Side-chain substitutions in a minibinder designed against a Jeotgalibaca nitroreductase domain-containing protein

Target, the nitroreductase domain-containing protein from Jeotgalibaca: MNFRRAVIINRPVERFSSFELSDAQIESIILAGLATPIPTDLYKKFHITFYKEQSDSKNSGPVNIVISLKDEEEQKESKYLFAGMIMGQMQLAVTSLLLGYKYITDSQELSELSTPDQKEKIGIPTNYTPIQKLQIGYPAEEVRDRDGLENSVLARRFV

Starting design, a 90-residue minibinder: GISARDGEALIRSLIDGNAGGLAHSLVFQALPVIFRQNDAVPPAAVDFLAAYKDIESVRVQLRRMVRNEDDPDVARSLQSVLDQVEEKAR

Here is the predicted structure of the unmutated complex.
Amino acid sequence: MNFRRAVIINRPVERFSSFELSDAQIESIILAGLATPIPTDLYKKFHITFYKEQSDSKNSGPVNIVISLKDEEEQKESKYLFAGMIMGQMQLAVTSLLLGYKYITDSQELSELSTPDQKEKIGIPTNYTPIQKLQIGYPAEEVRDRDGLENSVLARRFV
Amino acid sequence: GISARDGEALIRSLIDGNAGGLAHSLVFQALPVIFRQNDAVPPAAVDFLAAYKDIESVRVQLRRMVRNEDDPDVARSLQSVLDQVEEKAR
Repeated sequence: MNFRRAVIINRPVERFSSFELSDAQIESIILAGLATPIPTDLYKKFHITFYKEQSDSKNSGPVNIVISLKDEEEQKESKYLFAGMIMGQMQLAVTSLLLGYKYITDSQELSELSTPDQKEKIGIPTNYTPIQKLQIGYPAEEVRDRDGLENSVLARRFV
Repeated sequence: GISARDGEALIRSLIDGNAGGLAHSLVFQALPVIFRQNDAVPPAAVDFLAAYKDIESVRVQLRRMVRNEDDPDVARSLQSVLDQVEEKAR
């Protein structure tokens, strides 16, 4: 897909079908996250984990991706900015593959993933804590175009 | 390039070699690649996609592929897949 097209159509979905992702699709999305240009002093401060929900064979479509921060006494706010950049690069990769994503912003879901048992189950390192979660998969609903020409961010060109 | 025979053989190989929703994913990924080289719609793809019990999910994905295809010849071939799947699924 053309980069400009992927940017224009980049939007979340709410529901996923049972179509499964290939390893190549998942790898491409995770590699986009790993390729995010972050400051070298933040290297090894992030961990990306993916896992599938336990489901019957009919409904094993979507994959969850979790970004975790290394445990520290104080977390600088700038780390959340770069976590957002990592997430944004993955979302664009998802869209460029004609897949869909859903934000998981429920603090209860993230808290449940932070328990030692859940971290061990899905492969989050002991000294890392989940901060963001993304579901990815084939949309079960039509992905709407951007609503007219209205932009979510204000901008002005001077000249 | 990919001939019509090669495109059909590729689709059959993906269907026969994979189970469940993975086969569908691989067929969706293969169709644009085939159509960049050859516009012949693989009958195996139509039969396979039309047989899926949740046909609406097939329609959603094919429509999205058509809408977002930059090559108008590939888009036209993808639309033909969608039309044939809808006709066969009736």

Nothing was tested at the bench, and all structures and effects on binding were computed predictions.

1. The first design combined Leu22Ile and Ser25His in helix 2 with Arg63Leu and Asn68Tyr in helix 4. Leu22 had rested on target Ser22, and Ser25 had hydrogen-bonded to target Gln25, Tyr138 and the Glu20 backbone. Arg63 had formed a salt bridge with target Glu142, while Asn68 lay against target Met1 and Leu98. The variant was predicted to behave as a compromised binder, and the starting design remained the running best. Ile22 kept its contact and Tyr68 additionally reached target Arg5, Ile9 and Asp145, but Leu63 left Glu142 unpaired. His25 bonded to target Ser22 and Gln25, and binder Gly21 lost its backbone bond to Glu20. The lost polar contacts may have outweighed the tyrosine's wider reach.

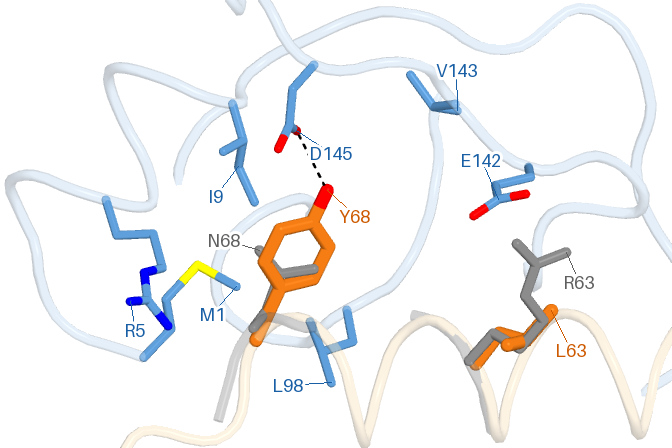
Asn68Tyr and Arg63Leu near target Met1, Arg5, Ile9, Leu98 and Glu142, with old side chains in gray, new ones in orange and target residues in blue. Each close-up shows one of several predicted models, with close polar atoms joined by dashes; only those that persist from model to model count as bonds in the text.

2. Ser57Asn and Arg64Gln both fell in helix 4. Ser57 had touched target Phe19, and Arg64 had lain along target Leu98 and Val143 while bonding to the backbone of Leu98 and Leu99. The pair was expected to leave the binder less able to bind the target and was dropped. Asn57 added a contact with target Ser17, but Gln64 retained only Val143, and binder Gln61 lost its bond to the Leu98 backbone. Glutamine was probably too short to cover this largely nonpolar patch.

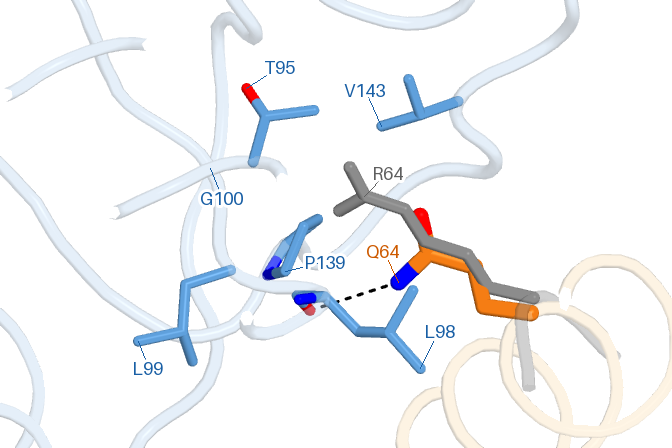
Arg64Gln beside target Leu98, Leu99 and Val143.

3. Arg63His and Arg64Tyr replaced the neighbouring arginines that had engaged target Glu142 and the patch around target Leu98, respectively. The model suggested that these substitutions might render the binder more potent, and the design became the running best. Tyr64 spread over target Ile9, Leu98, Leu99, Pro139 and Val143 and bonded to the Leu99 backbone. His63 hydrogen-bonded to Glu142, which also gained a salt bridge from binder Arg59. Although the substitutions were not separated, tyrosine plausibly suited the patch because its ring could cover nonpolar side chains while its hydroxyl satisfied the backbone.

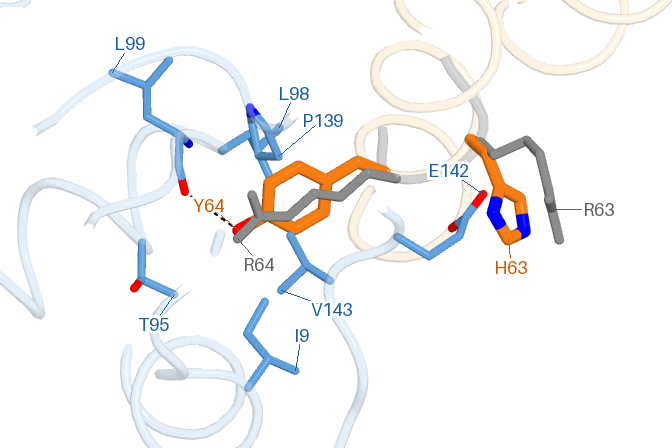
Arg64Tyr and Arg63His among target Ile9, Leu98, Leu99, Pro139, Glu142 and Val143.

4. Phe28Tyr altered a helix 2 ring that had sat against target Phe19 and Tyr138, and Asp70Lys a loop residue that had bonded to the backbone of target Asn2. In the prediction, the variant looked like a far worse binder than the running best and was discarded. Tyr28 kept both aromatic partners, but Lys70 found no lasting contact, and binder Arg59 and His63 both let go of target Glu142. Lysine cannot accept a hydrogen bond through its side chain as aspartate does, which may have mattered, although the added hydroxyl at position 28 could also have been costly.

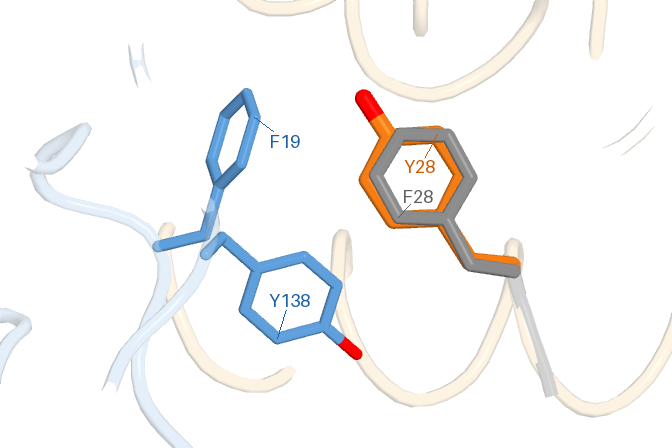
Phe28Tyr beside target Phe19 and Tyr138.

5. Leu22Ala, Leu26Phe, Arg67Thr and Asp70Gln were introduced together. Leu22 had contacted target Ser22, which Leu26 only grazed. Arg67, in helix 4, had bonded to the backbone of target Val143 while lying near the similarly charged target Arg5, and Asp70 had held the target Asn2 backbone. The variant behaved computationally as a severely compromised binder and was not kept. Ala22 shifted to target Glu20 and Phe26 settled on Ser22, but Thr67 scarcely reached Arg5 and Gln70 merely leaned on Asn2. Binder Ser25 also released the Glu20 backbone. The loss of hydrogen bonds to the target's main chain seemed to outweigh any relief of charge repulsion.

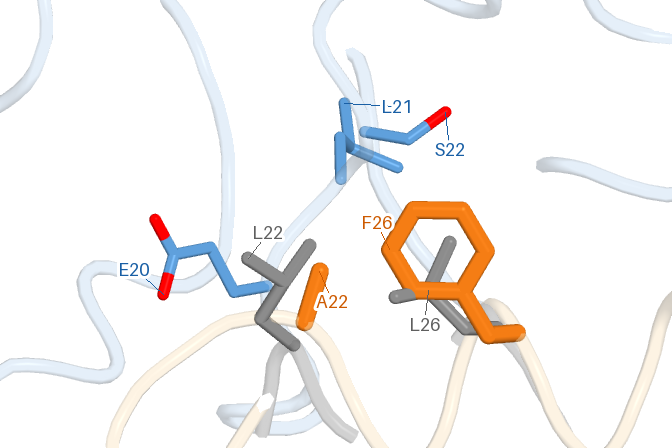
Leu22Ala and Leu26Phe near target Glu20, Leu21 and Ser22.

6. Arg59Glu reversed the charge of a helix 4 residue paired with target Glu142. It was accompanied by Asn68Ser, where the asparagine had touched target Met1 and Leu98 and bonded to target Arg5. The design was predicted to be less able to bind the target and was set aside. Glu59 made no persistent contact, as might be expected of an acid near Glu142. Ser68 kept Leu98 and bonded to Arg5 through its own backbone, but lost Met1. Binder Tyr64 picked up Met1 and gave up target Leu99, suggesting that the ring had been displaced.

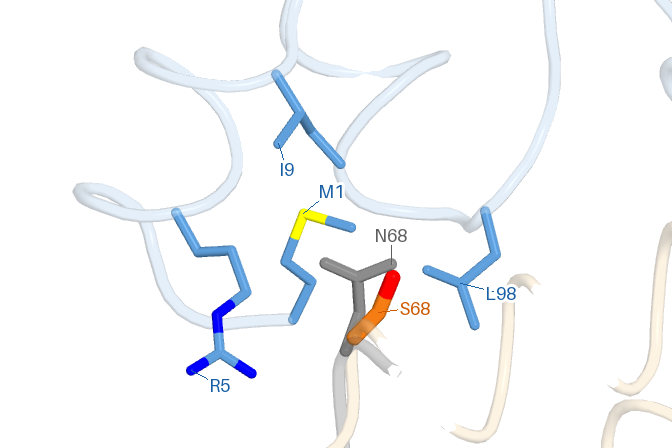
Asn68Ser near target Met1, Arg5, Ile9 and Leu98.

7. Ser25Ala removed the hydroxyl that had linked target Gln25, Tyr138 and the Glu20 backbone, and Arg67Met replaced the side chain bonded to the target Val143 backbone. According to the model, the pair might render the binder much less potent than the running best, which was retained. Ala25 still touched Tyr138 but made no hydrogen bonds, and Met67 only brushed target Arg5. Both nonpolar replacements probably left polar target groups without partners, though their shares of the loss could not be separated.

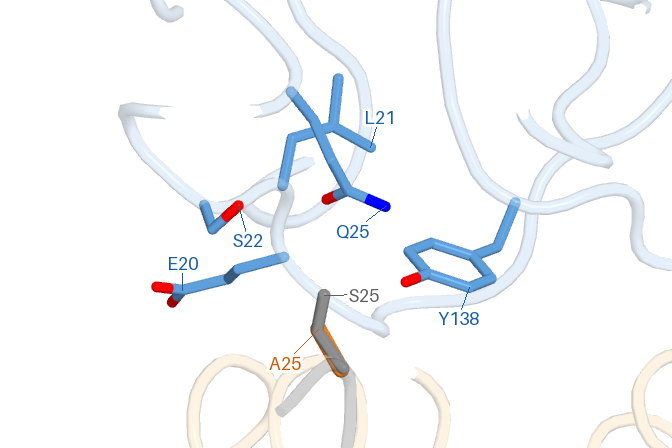
Ser25Ala among target Glu20, Ser22, Gln25 and Tyr138.

8. Asn68Asp and Asp70Glu were chemically modest substitutions facing the start of the target chain, where Asn68 had contacted target Met1, Arg5 and Leu98, and Asp70 the target Asn2 backbone. The modelled variant looked like a much worse binder and was rejected. Asp68 stayed on Met1 and Leu98 but, despite its opposite charge, did not pair with Arg5. Glu70 hardly touched Met1 or Asn2, and binder Tyr64 again lost target Leu99. This region appeared to depend on exact length and hydrogen-bond geometry more than on charge alone.

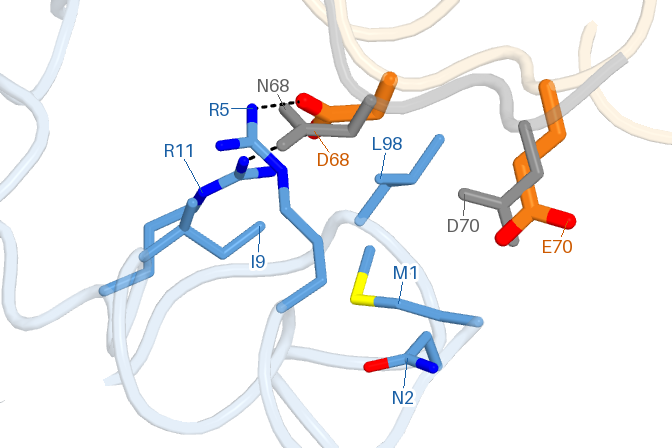
Asn68Asp and Asp70Glu near target Met1, Asn2, Arg5 and Leu98.

9. Gly21Leu added a side chain where helix 2 had made a backbone-to-backbone bond with target Glu20, and Tyr52Phe removed the hydroxyl from a loop residue resting on target Phe19. The variant was predicted to behave as a binder about equivalent to the running best and did not replace it. Leu21 preserved the backbone bond and reached target Ser18, Phe19 and Asn59, while Phe52 stayed on Phe19. The essential contacts seemed to need only the main chain at position 21 and the ring at position 52, and the extra packing brought no evident net benefit.

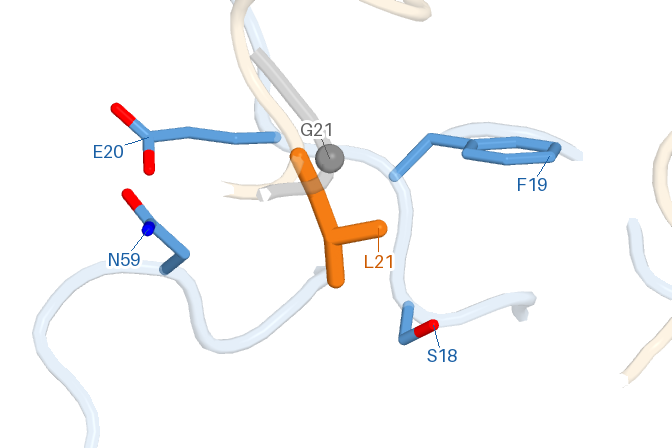
Gly21Leu near target Ser18, Phe19, Glu20 and Asn59.

10. Val60Tyr and Gln61Tyr placed adjacent rings in helix 4. Val60 had lain on target Pro139 and Glu141, and Gln61 had touched target Tyr138 and bonded to the target Leu98 backbone. The substitutions were computed to leave the binder less able to bind and were not carried forward. Tyr60 made extensive contact with the target loop from Pro139 to Val143, including bonds to its backbone, and Tyr61 kept the Leu98 bond. However, binder Phe28 lost Tyr138, and binder Arg59 and His63 lost target Glu142. The bulky rings may have gained their contacts by crowding out established ones.

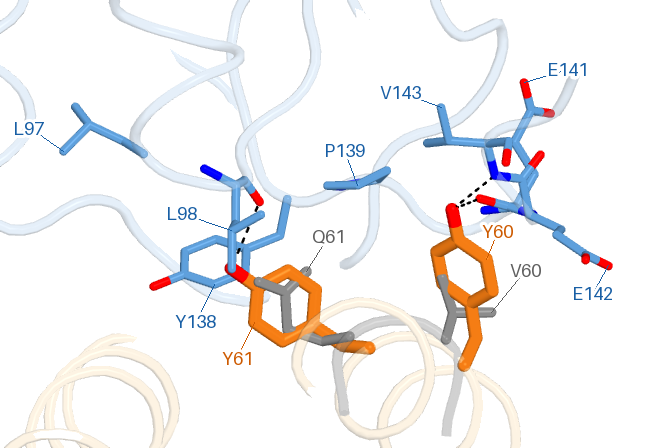
Val60Tyr and Gln61Tyr near target Leu98, Tyr138, Pro139, Glu141, Glu142 and Val143.

11. Val60Ile slightly enlarged the residue on target Pro139 and Glu141, and His63Arg restored the original arginine where histidine had hydrogen-bonded to target Glu142. The prediction indicated that the pair might render the binder more potent, and this design became the running best. Ile60 lay along target Ala140, Glu141 and Glu142. Arg63 took over the Glu142 salt bridge from binder Arg59, and binder Gln29 bonded to target Ser22. Isoleucine may have fitted the loop without crowding it while arginine supplied a well-placed charge, but neither was tested alone.

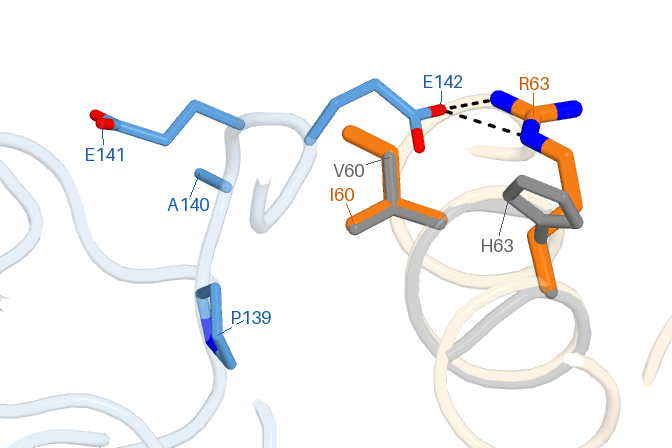
Val60Ile and His63Arg beside target Pro139, Ala140, Glu141 and Glu142.

12. Tyr64Thr and Asn68Thr altered successive turns of helix 4. Tyr64 had covered target Leu98, Leu99, Pro139 and Val143, and Asn68 had touched target Met1 and Leu98 and bonded to target Arg5. The variant looked, in the model, like a far worse binder than the running best and was abandoned. Thr64 reached only Leu98, losing the bond to the Leu99 backbone, and Thr68 touched Met1, Arg5 and Leu98 without hydrogen bonding. The short, branched side chains probably left the nonpolar patch uncovered and may also have been less favorable to the helix.

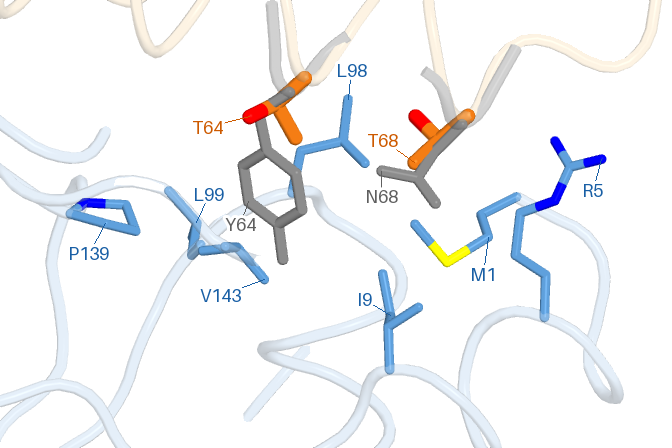
Asn68Thr and Tyr64Thr near target Met1, Arg5, Leu98, Leu99, Pro139 and Val143.

13. Phe28Lys put a charge in place of the ring against target Phe19 and Tyr138, and Asp70Tyr replaced the residue bonded to both the backbone and side chain of target Asn2. The variant was predicted to behave as a severely compromised binder and was discarded. The model could not place it reliably on the target, so no new contacts could be described. Loss of aromatic packing and loss of the Asn2 bonds were both plausible causes.

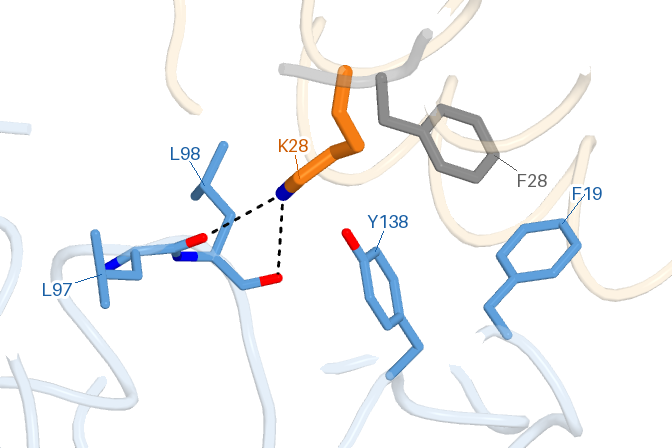
Phe28Lys with target Phe19, Leu97, Leu98 and Tyr138.

14. Leu22Met, Tyr52His, Glu56Asn and Tyr64Glu spanned the interface. Leu22 had touched target Ser22 and Tyr52 target Phe19, Glu56 in helix 4 had sat near the likewise acidic target Glu142, and Tyr64 had covered the patch around target Leu98. The combination was expected to leave the binder far less able to bind, and the running best stood. Met22 extended to target Glu20 and Leu21, His52 stayed on Phe19, and Asn56 had no stable partner. Glu64 only skimmed Leu98 and target Val143, and binder Asp70 released target Asn2. A carboxylate facing a nonpolar patch was the likeliest liability.

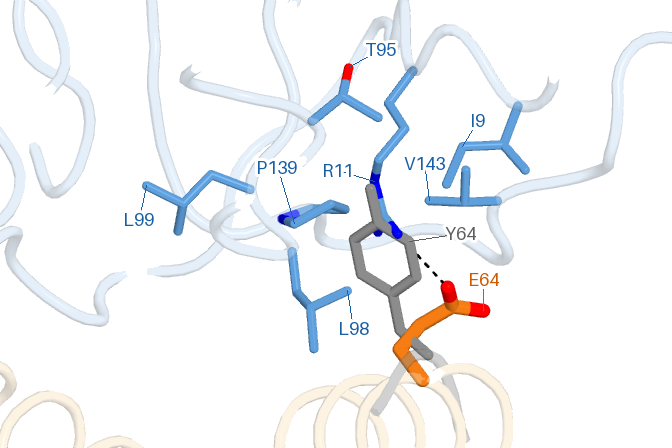
Tyr64Glu near target Ile9, Leu98, Leu99, Pro139 and Val143.

15. Glu56Leu removed the acid near target Glu142, and Asn68Ser again shortened the residue that had contacted target Met1, Arg5 and Leu98. The model suggested that they might render the binder less potent, and they were not kept. Leu56 did not engage the target. Ser68 was left with a bond from its backbone to Arg5, while binder Tyr64 picked up Met1. The recurrence of a loss with Ser68 pointed toward that substitution, although it was never isolated.

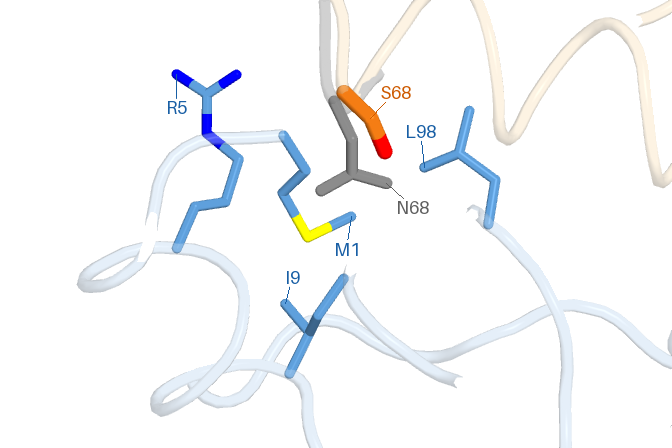
Asn68Ser with target Met1, Arg5, Ile9 and Leu98.

16. Ala19Ser and Lys53Pro lay in loops, and His24Pro and Gln37Asn in helix 2. Only His24 had maintained contact with the target, at Phe19. The variant looked like a better binder in the prediction and became the running best. Pro24 remained on Phe19, the other new residues stayed clear of the target, and binder Asp70 gained a contact with target Met1. These small changes in contacts did not explain the gain. The prolines may have stiffened the binder near its Phe19 contacts, but this was conjecture.

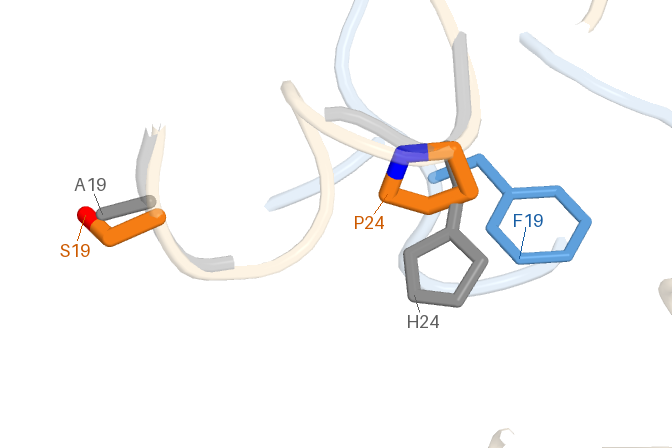
His24Pro and Ala19Ser, with target Phe19.

This last design was the best overall, with a confidently modelled interface and far better predicted binding than the start. It carried Ala19Ser, His24Pro, Gln37Asn, Lys53Pro, Val60Ile and Arg64Tyr.

Final design: GISARDGEALIRSLIDGNSGGLAPSLVFQALPVIFRNNDAVPPAAVDFLAAYPDIESVRIQLRYMVRNEDDPDVARSLQSVLDQVEEKAR

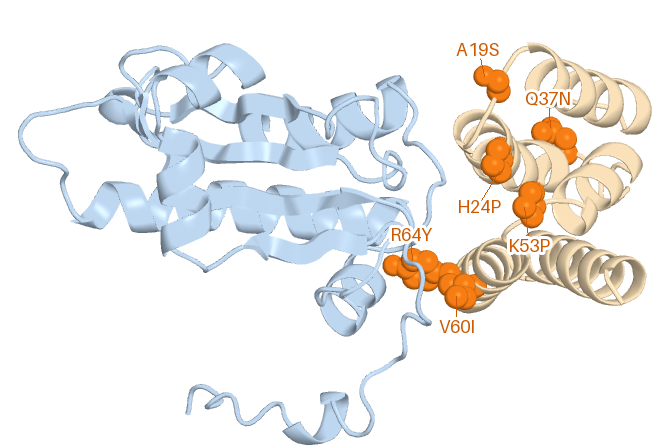
The final complex, with the target in pale blue, the binder in pale orange and side chains that differ from the start as orange spheres.

Because substitutions were always made in groups, the preferences at individual positions remained inferences. On helix 4, the predictions favored tyrosine at binder position 64, covering the nonpolar patch around target Leu98 and bonding to the Leu99 backbone. They also favored a medium-sized aliphatic residue at 60 against the target's Ala140 to Glu142 loop, glutamine at 61 for the Leu98 backbone, and arginine at 63 opposite Glu142. On helix 2, they favored the small hydroxyl of Ser25 among target Glu20, Gln25 and Tyr138, an intact backbone bond from position 21 to Glu20, and phenylalanine at 28 against target Phe19 and Tyr138. Binder Asn68 and Asp70 appeared best suited to the target's Met1, Asn2 and Arg5, since every design replacing either fared worse.

The predictions argued against shorter polar or acidic residues at binder position 64, paired bulky rings at 60 and 61, an acid at 59, and trading Ser25 or Arg67 for side chains that lost their bonds to the target backbone. Overall, they favored covering the target's nonpolar surface while preserving the hydrogen bonds around it.